Swapping residues in an antibody against a Pseudomonadota toxin

The target is a toxin from Pseudomonadota: MPGFRLTPDAQTDLIEIRRFTIRQWSKAQSQKYLSELQQTIRLLAETPSLGKSRPDVGPNVLSFPCSSHVIYYVVYEQQLVVFGVLHKRMVPFNHLTVREAF

The starting antibody Fv, numbered sequentially along each chain: VH: QVQLQQSGPGLVKPSQTLSLTCGISGDSVSSKFTAWNWLRQSPSRGLEWLGRTYYDSRWRNDYAVSMKSRITINPDTSRNQFSLQLNSVTPEDTAVYYCARDNYGVDSTATDGADVWGRGTLVTVSS VL: QSVLTQPPSASGTPGQRVTISCSGSSSNIGRFAVNWYQQVPGKPPKLLIYYNKYRASGVSDRFSGSKSGTSASLAISGLQSEDEADYYCEARDSSSPGSVFGGGTKLTVL

A model of the two together, with the target as the first chain:
């Protein structure tokens, strides 16, 4: 059964997104936004090939857009590993090349 | 704004079932990214996590390994509450029992700590 | 006894900085985030710090958390009399679906 895992860096990205969206909107809108992210991550766990190849970020890296963010992941040992969730205006090379994707 | 209101008897005889209820106001027991926990605290054992219930595509439960054979936690969406039942109690189960809400983001195995707590219910197990 | 080890007591005078340590292992703090709680006598625990370093809503910036290896630390700067309380660390353990707690540290403000 396919599943997913979030790296510590990806967990931090999501905490920051939640803190920001609560501050700018509301808890209810934040939960709706996070639900969209979760559902997208689950879809990618079922079908990882939906993502775009990102050799500019690293070997075997894929990305997939969700609302205002982009989900960055790899498939490792038959598991989806999300190692970044960055705002779409961010330059991924500047933020992701130092991260572990395992 | 979010409040947890505990109820249940404070005295239980050995071998009986401890039953507690936690009512929720300002939030829903089926809220996304939210887990509803029972914990207890005693001078001899400190703080102990007992278990939780949460909705993630379906209702799910996790229980402490030490409690697994005796514990049941059930949500009640119609009353917006969740319950604890602990069977076959002994004096070692004497403690202050707490219900608590925590948030787990998009991954239910990574929680952000319990940000709302009930007031606690002292339960004494004695003949 | 407790899976996570805290000193049983700590003390300081108003205005000082106090740190409270929490020692664990590779199966808990080494793998999972650390949360911190304050408990005033007669009241339930109150979340102070979550995911190692984030302050809970309404928590003073005098409180800060950090984690290194298998240990975590809570720092309280500008110590005040109302900081007198018990403090607990919490983390997941790979052997359990839930949390383990430190034994607590009683902080006295002299």
């Amino acid at each position: 059964m396919p599943g997913f895992r979030l790296t510590p860096d990806a967990q931090t990205d999501l905490i920051e997104i939640r803190r920001f969206t609560i501050r700018q909107w509301s808890k209810a809108q934040s939960q709706k936004y996070l639900s969209e992210l979760q559902q997208t991550i689950r879809l990618l766990a079922e079908t990882p090939s939906l993502g775009k190849s990102r050799p500019d970020v690293g070997p075997n890296v894929l990305s997939f857009p969700c609302s205002s963010h982009v989900i960055y992941y790899v498939v490792y040992e038959q598991q989806l590993v999300v190692f970044g969730v960055l705002h779409k205006r961010m330059v991924p090379f500047n933020h992701l090349t130092v991260r572990e994707a395992f | 704004q979010v409040q947890l209101q505990q109820s249940g008897p404070g005295l239980v005889k050995p071998s009986q079932t401890l039953s507690l209820t936690c009512g929720i106001s300002g939030d829903s027991v089926s809220s996304k990214f939210t887990a509803w926990n029972w914990l207890r605290q005693s001078p001899s054992r400190g703080l102990e996590w007992l278990g939780r219930t949460y909705y993630d595509s379906r209702w799910r439960n996790d229980y402490a390994v030490s409690m697994k054979s005796r514990i049941t936690i059930n949500p009640d969406t119609s009353r917006n509450q969740f319950s604890l039942q602990l069977n076959s109690v002994t004096p070692e189960d004497t403690a202050v029992y707490y219900c608590a809400r925590d948030n787990y983001g998009v991954d239910s195995t990574a929680t952000d700590g319990a940000d709302v707590w009930g007031r606690g219910t002292l339960v004494t197990v004695s003949s | 006894q407790s899976v996570l080890t805290q000193p049983p007591s700590a003390s300081g005078t108003p205005g000082q900085r106090v740190t409270i340590s929490c020692s664990g292992s590779s199966s808990n703090i080494g793998r999972f985030a650390v949360n911190w709680y304050q408990q005033v006598p007669g009241k339930p625990p109150k979340l102070l710090i979550y995911y190692n370093k984030y302050r809970a809503s309404g928590v003073s910036d005098r409180f800060s958390g950090s984690k290194s290896g298998t240990s975590a630390s809570l720092a309280i700067s500008g110590l005040q009399s109302e900081d007198e309380a018990d403090y607990y660390c919490e983390a997941r353990d790979s052997s359990s679906p839930g949390s383990v707690f430190g034994g607590g540290t009683k902080l006295t403000v002299l």

Every structure and every effect on binding described here comes from computation, not experiment.

1. Per the model, binding after heavy S31L and light Y51Q moves sharply downward from the starting design, our first parent. Heavy S31, in CDR-H1, only grazes target Q31, and leucine finds no lasting contact. Light Y51, in CDR-L2, lies against target Q11 and I15, whereas glutamine keeps only I15. Light R55 also loses its backbone hydrogen bond to target R19. The ring may cover this helical surface better than a flexible amide can. Neither swap is kept.

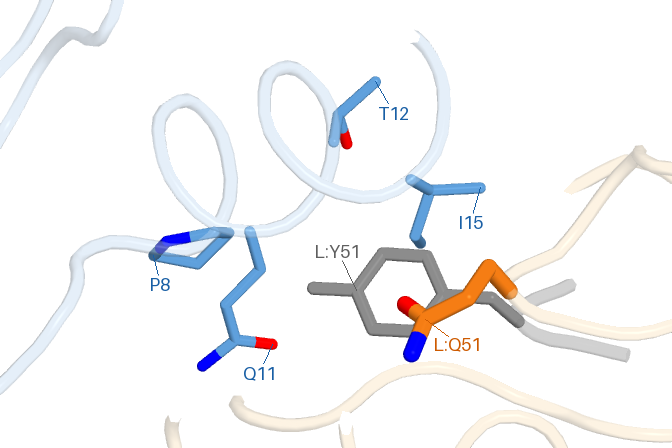
Light Y51Q near target Q11 and I15, with the old side chain gray, the new one orange and target residues blue. Dashes in these pictures mark polar contacts in a single prediction; the text counts only contacts that most of the models share.

2. Should the binder carry heavy S57D and D112G, its predicted affinity falls steeply. In the parent, heavy S57 in CDR-H2 brushes target R42, and heavy D112 in CDR-H3 forms a salt bridge with target R18. Glycine removes that charge and may loosen the loop, but the mutant cannot be placed reliably, so this is inference. The parent stays.

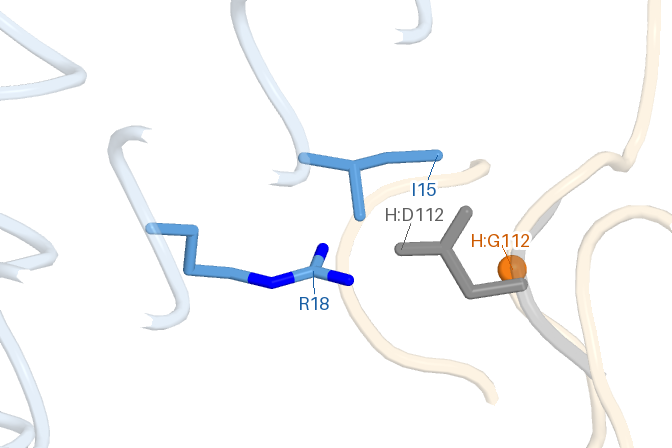
Heavy D112G laid onto the parent's pose, beside target I15 and R18.

3. With heavy D27L and light Y51H, the modelled interaction is strongly disfavoured. Leucine cannot reproduce the salt bridge from heavy D27 to target K27, and histidine offers target Q11 and I15 a smaller, more polar ring. No trustworthy complex emerges to show which matters, and both swaps are dropped.

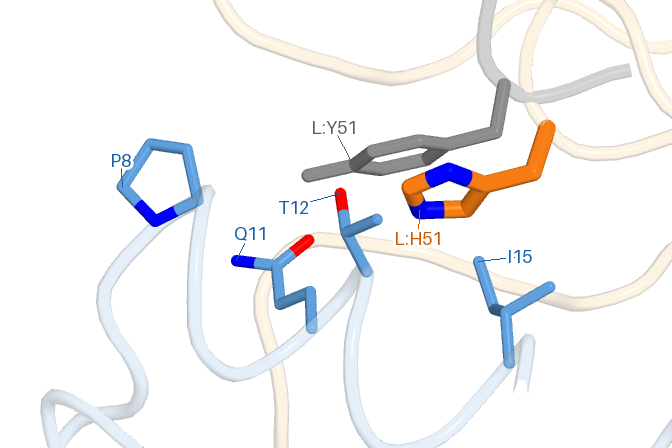
Light Y51H with target P8, Q11, T12 and I15.

4. With heavy F33T, D56L and A110T plus light Y51F, the binder is expected to bind far less avidly. The parent's heavy F33 spreads across target Q31, L34, S35 and Q38, a helical patch that threonine is probably too small to cover. Leucine forfeits the salt bridge from heavy D56 to target R42. Heavy A110 only skims target Q11, and the light swap removes just a hydroxyl. The mutant's placement is uncertain, and the parent stands.

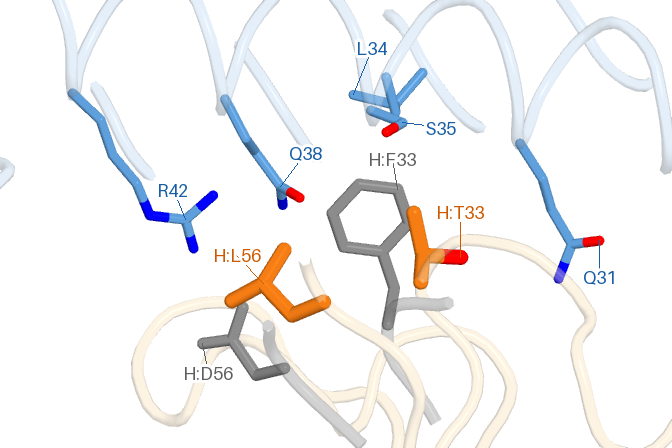
Heavy F33T and D56L with target Q31, L34, S35, Q38 and R42.

5. With heavy F33L, R101E and V106N and light Y50F applied, predicted binding is greatly reduced. Heavy R101 sits near the like-charged target K27, so glutamate looks sensible. However, the mutant also gives up the heavy F33 ring, the hydroxyl with which framework light Y50 can hydrogen-bond to target R19, and the nonpolar side chain of heavy V106 against target L14 and Q38. Without a dependable structure, these effects cannot be separated. Nothing carries forward.

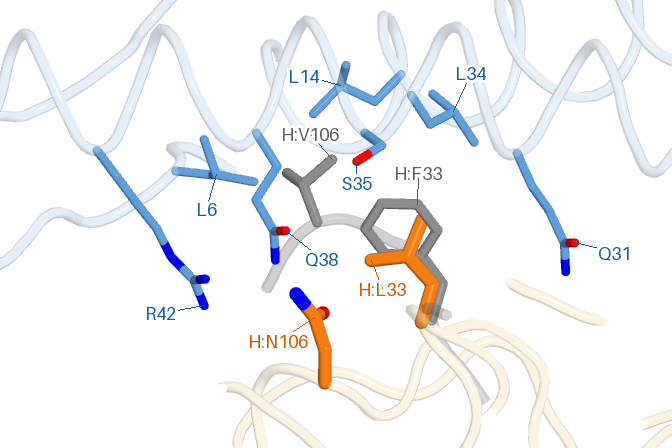
Heavy V106N and F33L laid onto the parent's pose, near target L14, Q31, L34, S35 and Q38.

6. Combining heavy K32S, S57R and V106N with light Y51T probably impairs binding severely, according to the model. Heavy K32 bonds to target Q31 through its backbone, which serine could also do. Arginine at heavy 57 may repel target R42, asparagine brings polarity to target L14, and threonine removes the light 51 ring. The complex is too uncertain to test these ideas, and the parent remains.

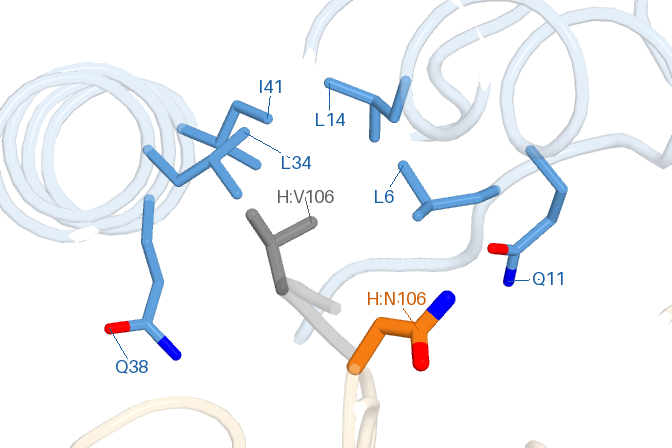
Heavy V106N laid onto the parent's pose, among target L6, L14, L34, Q38 and I41.

7. Computed binding after heavy F33Q and light Y51L moves downward. Glutamine still touches target Q31, L34 and S35 and hydrogen-bonds to Q38, while leucine holds target I15 but loses Q11. Elsewhere, heavy T34 gains a hydrogen bond to target Q31, heavy R60 approaches the like-charged target R42, and light R55 loses its bond to target R19. The new hydrogen bonds apparently do not repay the loss of aromatic surface. The mutant is discarded.

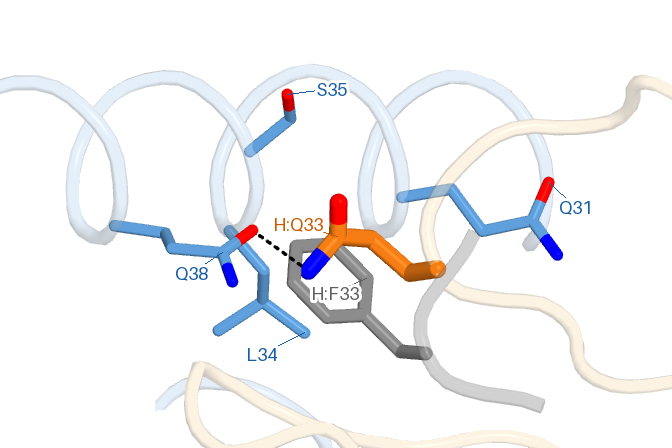
Heavy F33Q with target Q31, L34, S35 and Q38.

8. Should the binder carry heavy D27S, D56E and N103S with light Y54Q, its expected affinity drops steeply. The parent's light Y54 rests on target I15, E16 and R19 and hydrogen-bonds to E16, a combination glutamine would struggle to match. Heavy 27 loses the charge that pairs with target K27, heavy 56 keeps its charge on a longer arm, and heavy N103 had only fleeting contact with target R18. The mutant has no convincing placement and is set aside.

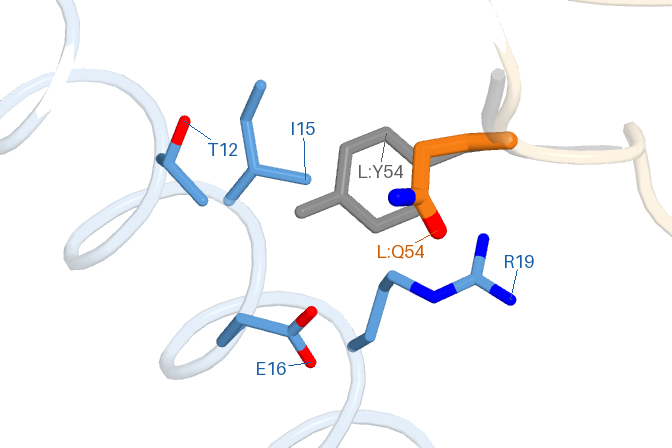
Light Y54Q laid onto the parent's pose, by target T12, I15, E16 and R19.

9. With heavy A110S and light R55W, the modelled interaction is favoured. Serine loses alanine's faint touch on target Q11, and tryptophan keeps the bond to target R19, which uses the backbone. The gains lie elsewhere: heavy S31 hydrogen-bonds to target Q31, and heavy K32 meets target S35. Contacts at the swapped sites do not explain the result, though a small shift in docking might. This mutant becomes the parent.

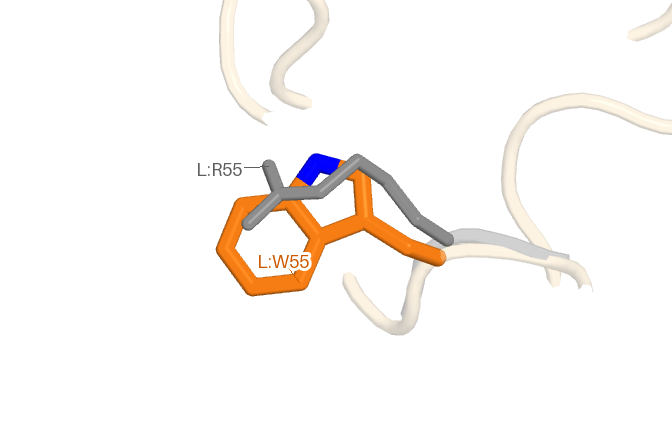
Light R55W, with no target residue near enough to be drawn.

10. With heavy N103L, Y104K and V106F plus light S95F, the binder may well bind less avidly, the model suggests. Heavy L103 leans on target R18, and heavy K104 bonds to it through the backbone. Heavy F106 trades target F4 for L6, L34, L37 and I41, while light 95 stays clear of the target. Yet heavy D107 loses target L6, and light Y51 loses its packing against target Q11. The larger ring may displace its neighbours. The parent is retained.

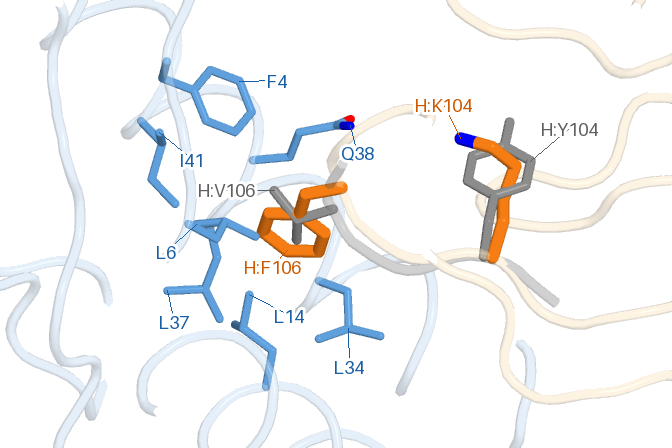
Heavy V106F and Y104K, with target F4, L6, L14, L34, L37, Q38 and I41.

11. With heavy F33M and T34N applied, computed binding is reduced. Methionine keeps target Q31 and S35 but misses L34 and Q38, again suggesting that the ring fits best. Asparagine turns a glancing contact with target Q31 into a hydrogen bond, while heavy S31 loses its own. Target K27 exchanges heavy D27 for heavy D115 and N103 as partners. Neither swap survives.

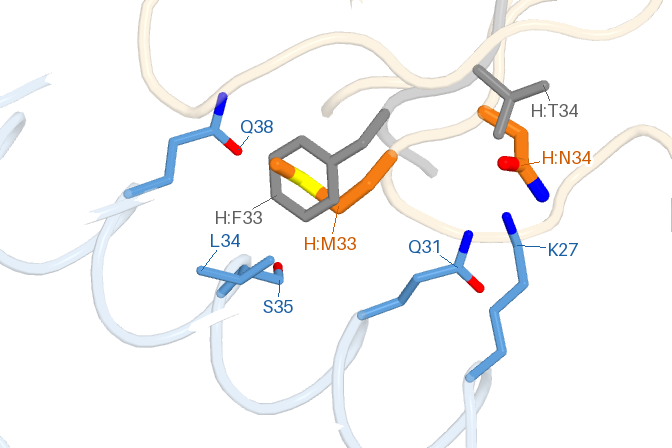
Heavy F33M and T34N with target K27, Q31, L34, S35 and Q38.

12. Heavy K32S, N103L and V106F with light S95F are predicted to impair binding. Serine preserves the backbone bond to target Q31 but loses S35. Heavy L103 again meets target R18, light F95 remains idle, and heavy F106 reaches target L34, L37 and I41. As in mutant 10, heavy D107 leaves target L6, and here heavy S31 and F33 also lose contacts with target Q31. Crowding is plausible, but the shared swaps are never separated. The parent is unchanged.

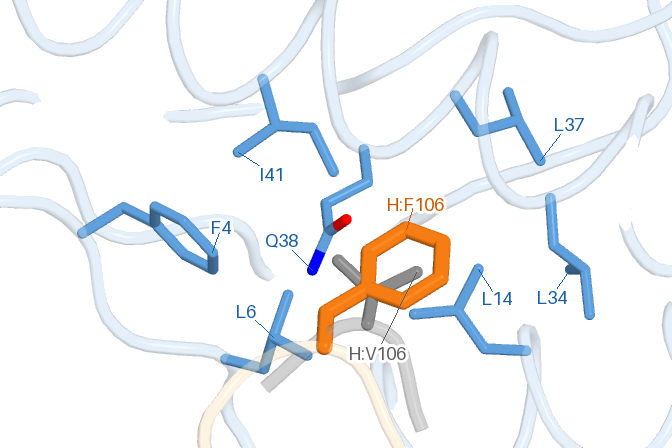
Heavy V106F among target F4, L6, L14, L34, L37, Q38 and I41.

13. Per the model, binding after heavy K32Q and light Y50D, Y51N and W55D moves far downward. Light D50 gains a salt bridge to target R19, but light N51 abandons target Q11, touching I15 and R19 instead. Light D55 disengages, light Y54 loses its packing against target E16, and heavy Q32 loses target S35. A new charge pair seems a poor substitute for the aromatic surface here. All four swaps are dropped.

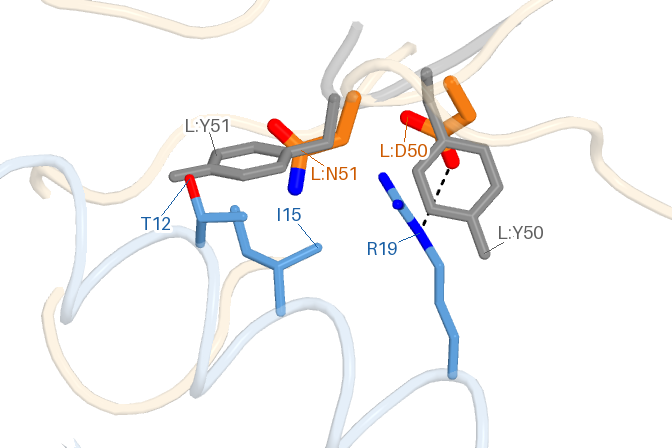
Light Y51N and Y50D near target T12, I15 and R19, with the parent laid onto the new pose.

14. Should the binder carry heavy D56V and light Y51F, its predicted affinity falls. Valine hardly reaches target R42, so the salt bridge goes. Phenylalanine still covers target Q11 and I15 but cannot make the hydrogen bond to Q11 that tyrosine makes in this parent. Either polar loss could be responsible, and the parent stays.

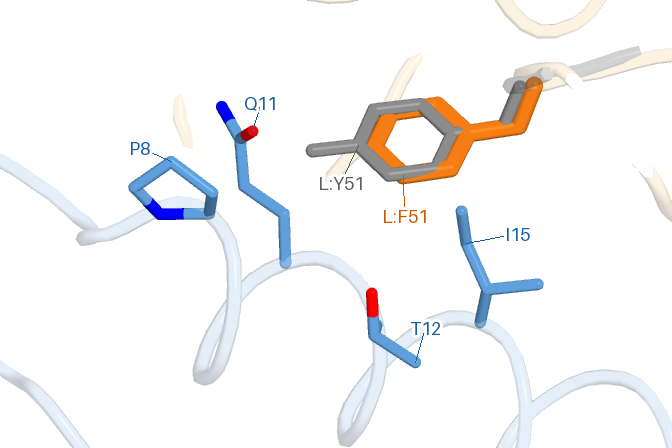
Light Y51F with target P8, Q11, T12 and I15.

15. With heavy N103E and D112L plus light A33G and W55R, the modelled interaction is favoured. Heavy N103 only brushed target R18 and K27, whereas glutamate forms salt bridges with both. Heavy 112 gives up its bridge to R18 and, as leucine, settles against target I15. The pair seems complementary, with one covering the charge and the other adding nonpolar contact, though neither is tested alone. Light 33 makes no lasting contact, and the restored light R55 only grazes target R19. The gain comes despite losing the heavy D27 salt bridge and hydrogen bonds from heavy S31 and light Y51. This mutant becomes the parent.

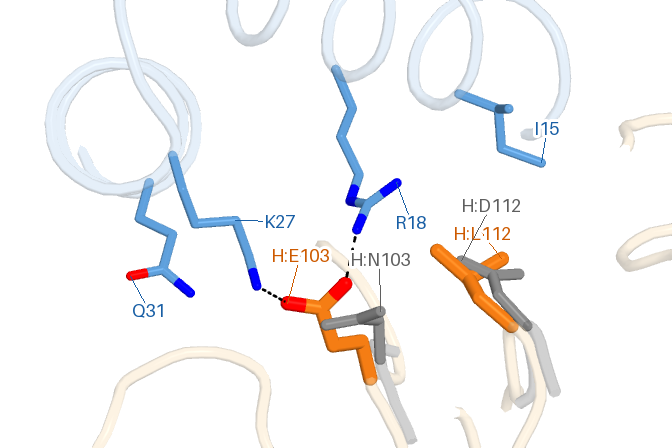
Heavy N103E and D112L with target I15, R18, K27 and Q31.

16. With heavy D107G and L112M, the binder is expected to bind less avidly. Glycine gives up target L6 and makes a backbone hydrogen bond to target Q38, while heavy V106 loses its own. Methionine lies against target R18 instead of I15. The lost contacts with nonpolar L6 and I15 may explain the decline. Neither swap is kept.

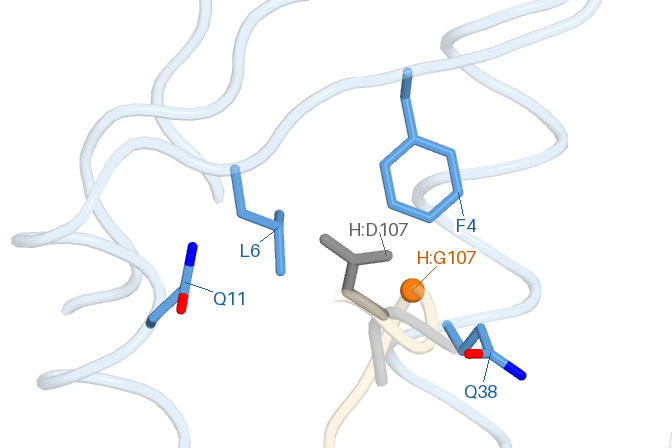
Heavy D107G with target F4, L6, Q11 and Q38.

The best design is mutant 15, predicted to bind better than the start and modelled with a confident interface. It carries heavy N103E, A110S and D112L and light A33G, with light 55 back to arginine.

Its sequence is: VH: QVQLQQSGPGLVKPSQTLSLTCGISGDSVSSKFTAWNWLRQSPSRGLEWLGRTYYDSRWRNDYAVSMKSRITINPDTSRNQFSLQLNSVTPEDTAVYYCARDEYGVDSTSTLGADVWGRGTLVTVSS VL: QSVLTQPPSASGTPGQRVTISCSGSSSNIGRFGVNWYQQVPGKPPKLLIYYNKYRASGVSDRFSGSKSGTSASLAISGLQSEDEADYYCEARDSSSPGSVFGGGTKLTVL

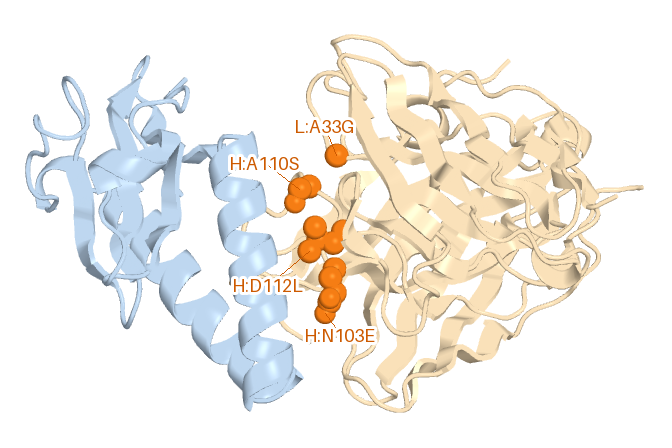
The whole final complex, with the target pale blue, the binder pale orange and side chains that differ from the start as orange spheres.

The predictions favour aromatic cover for this target's helices: phenylalanine at heavy 33 across target Q31, L34, S35 and Q38, and tyrosines at light 50, 51 and 54 along target Q11, I15, E16 and R19. They favour acids facing its basic residues, with heavy D56 at target R42 and heavy E103 between target R18 and K27. Its nonpolar surface suits a compact valine at heavy 106, near target F4, L14 and L34, and leucine at heavy 112 against target I15, with heavy D107 kept against target L6.

The predictions argue against replacing those aromatics, making heavy 106 polar or bulky, and putting glycine at heavy 107 or 112. Extra contacts at one site often come with losses at another. Every mutant combines swaps, so these preferences are inferred from groups of changes.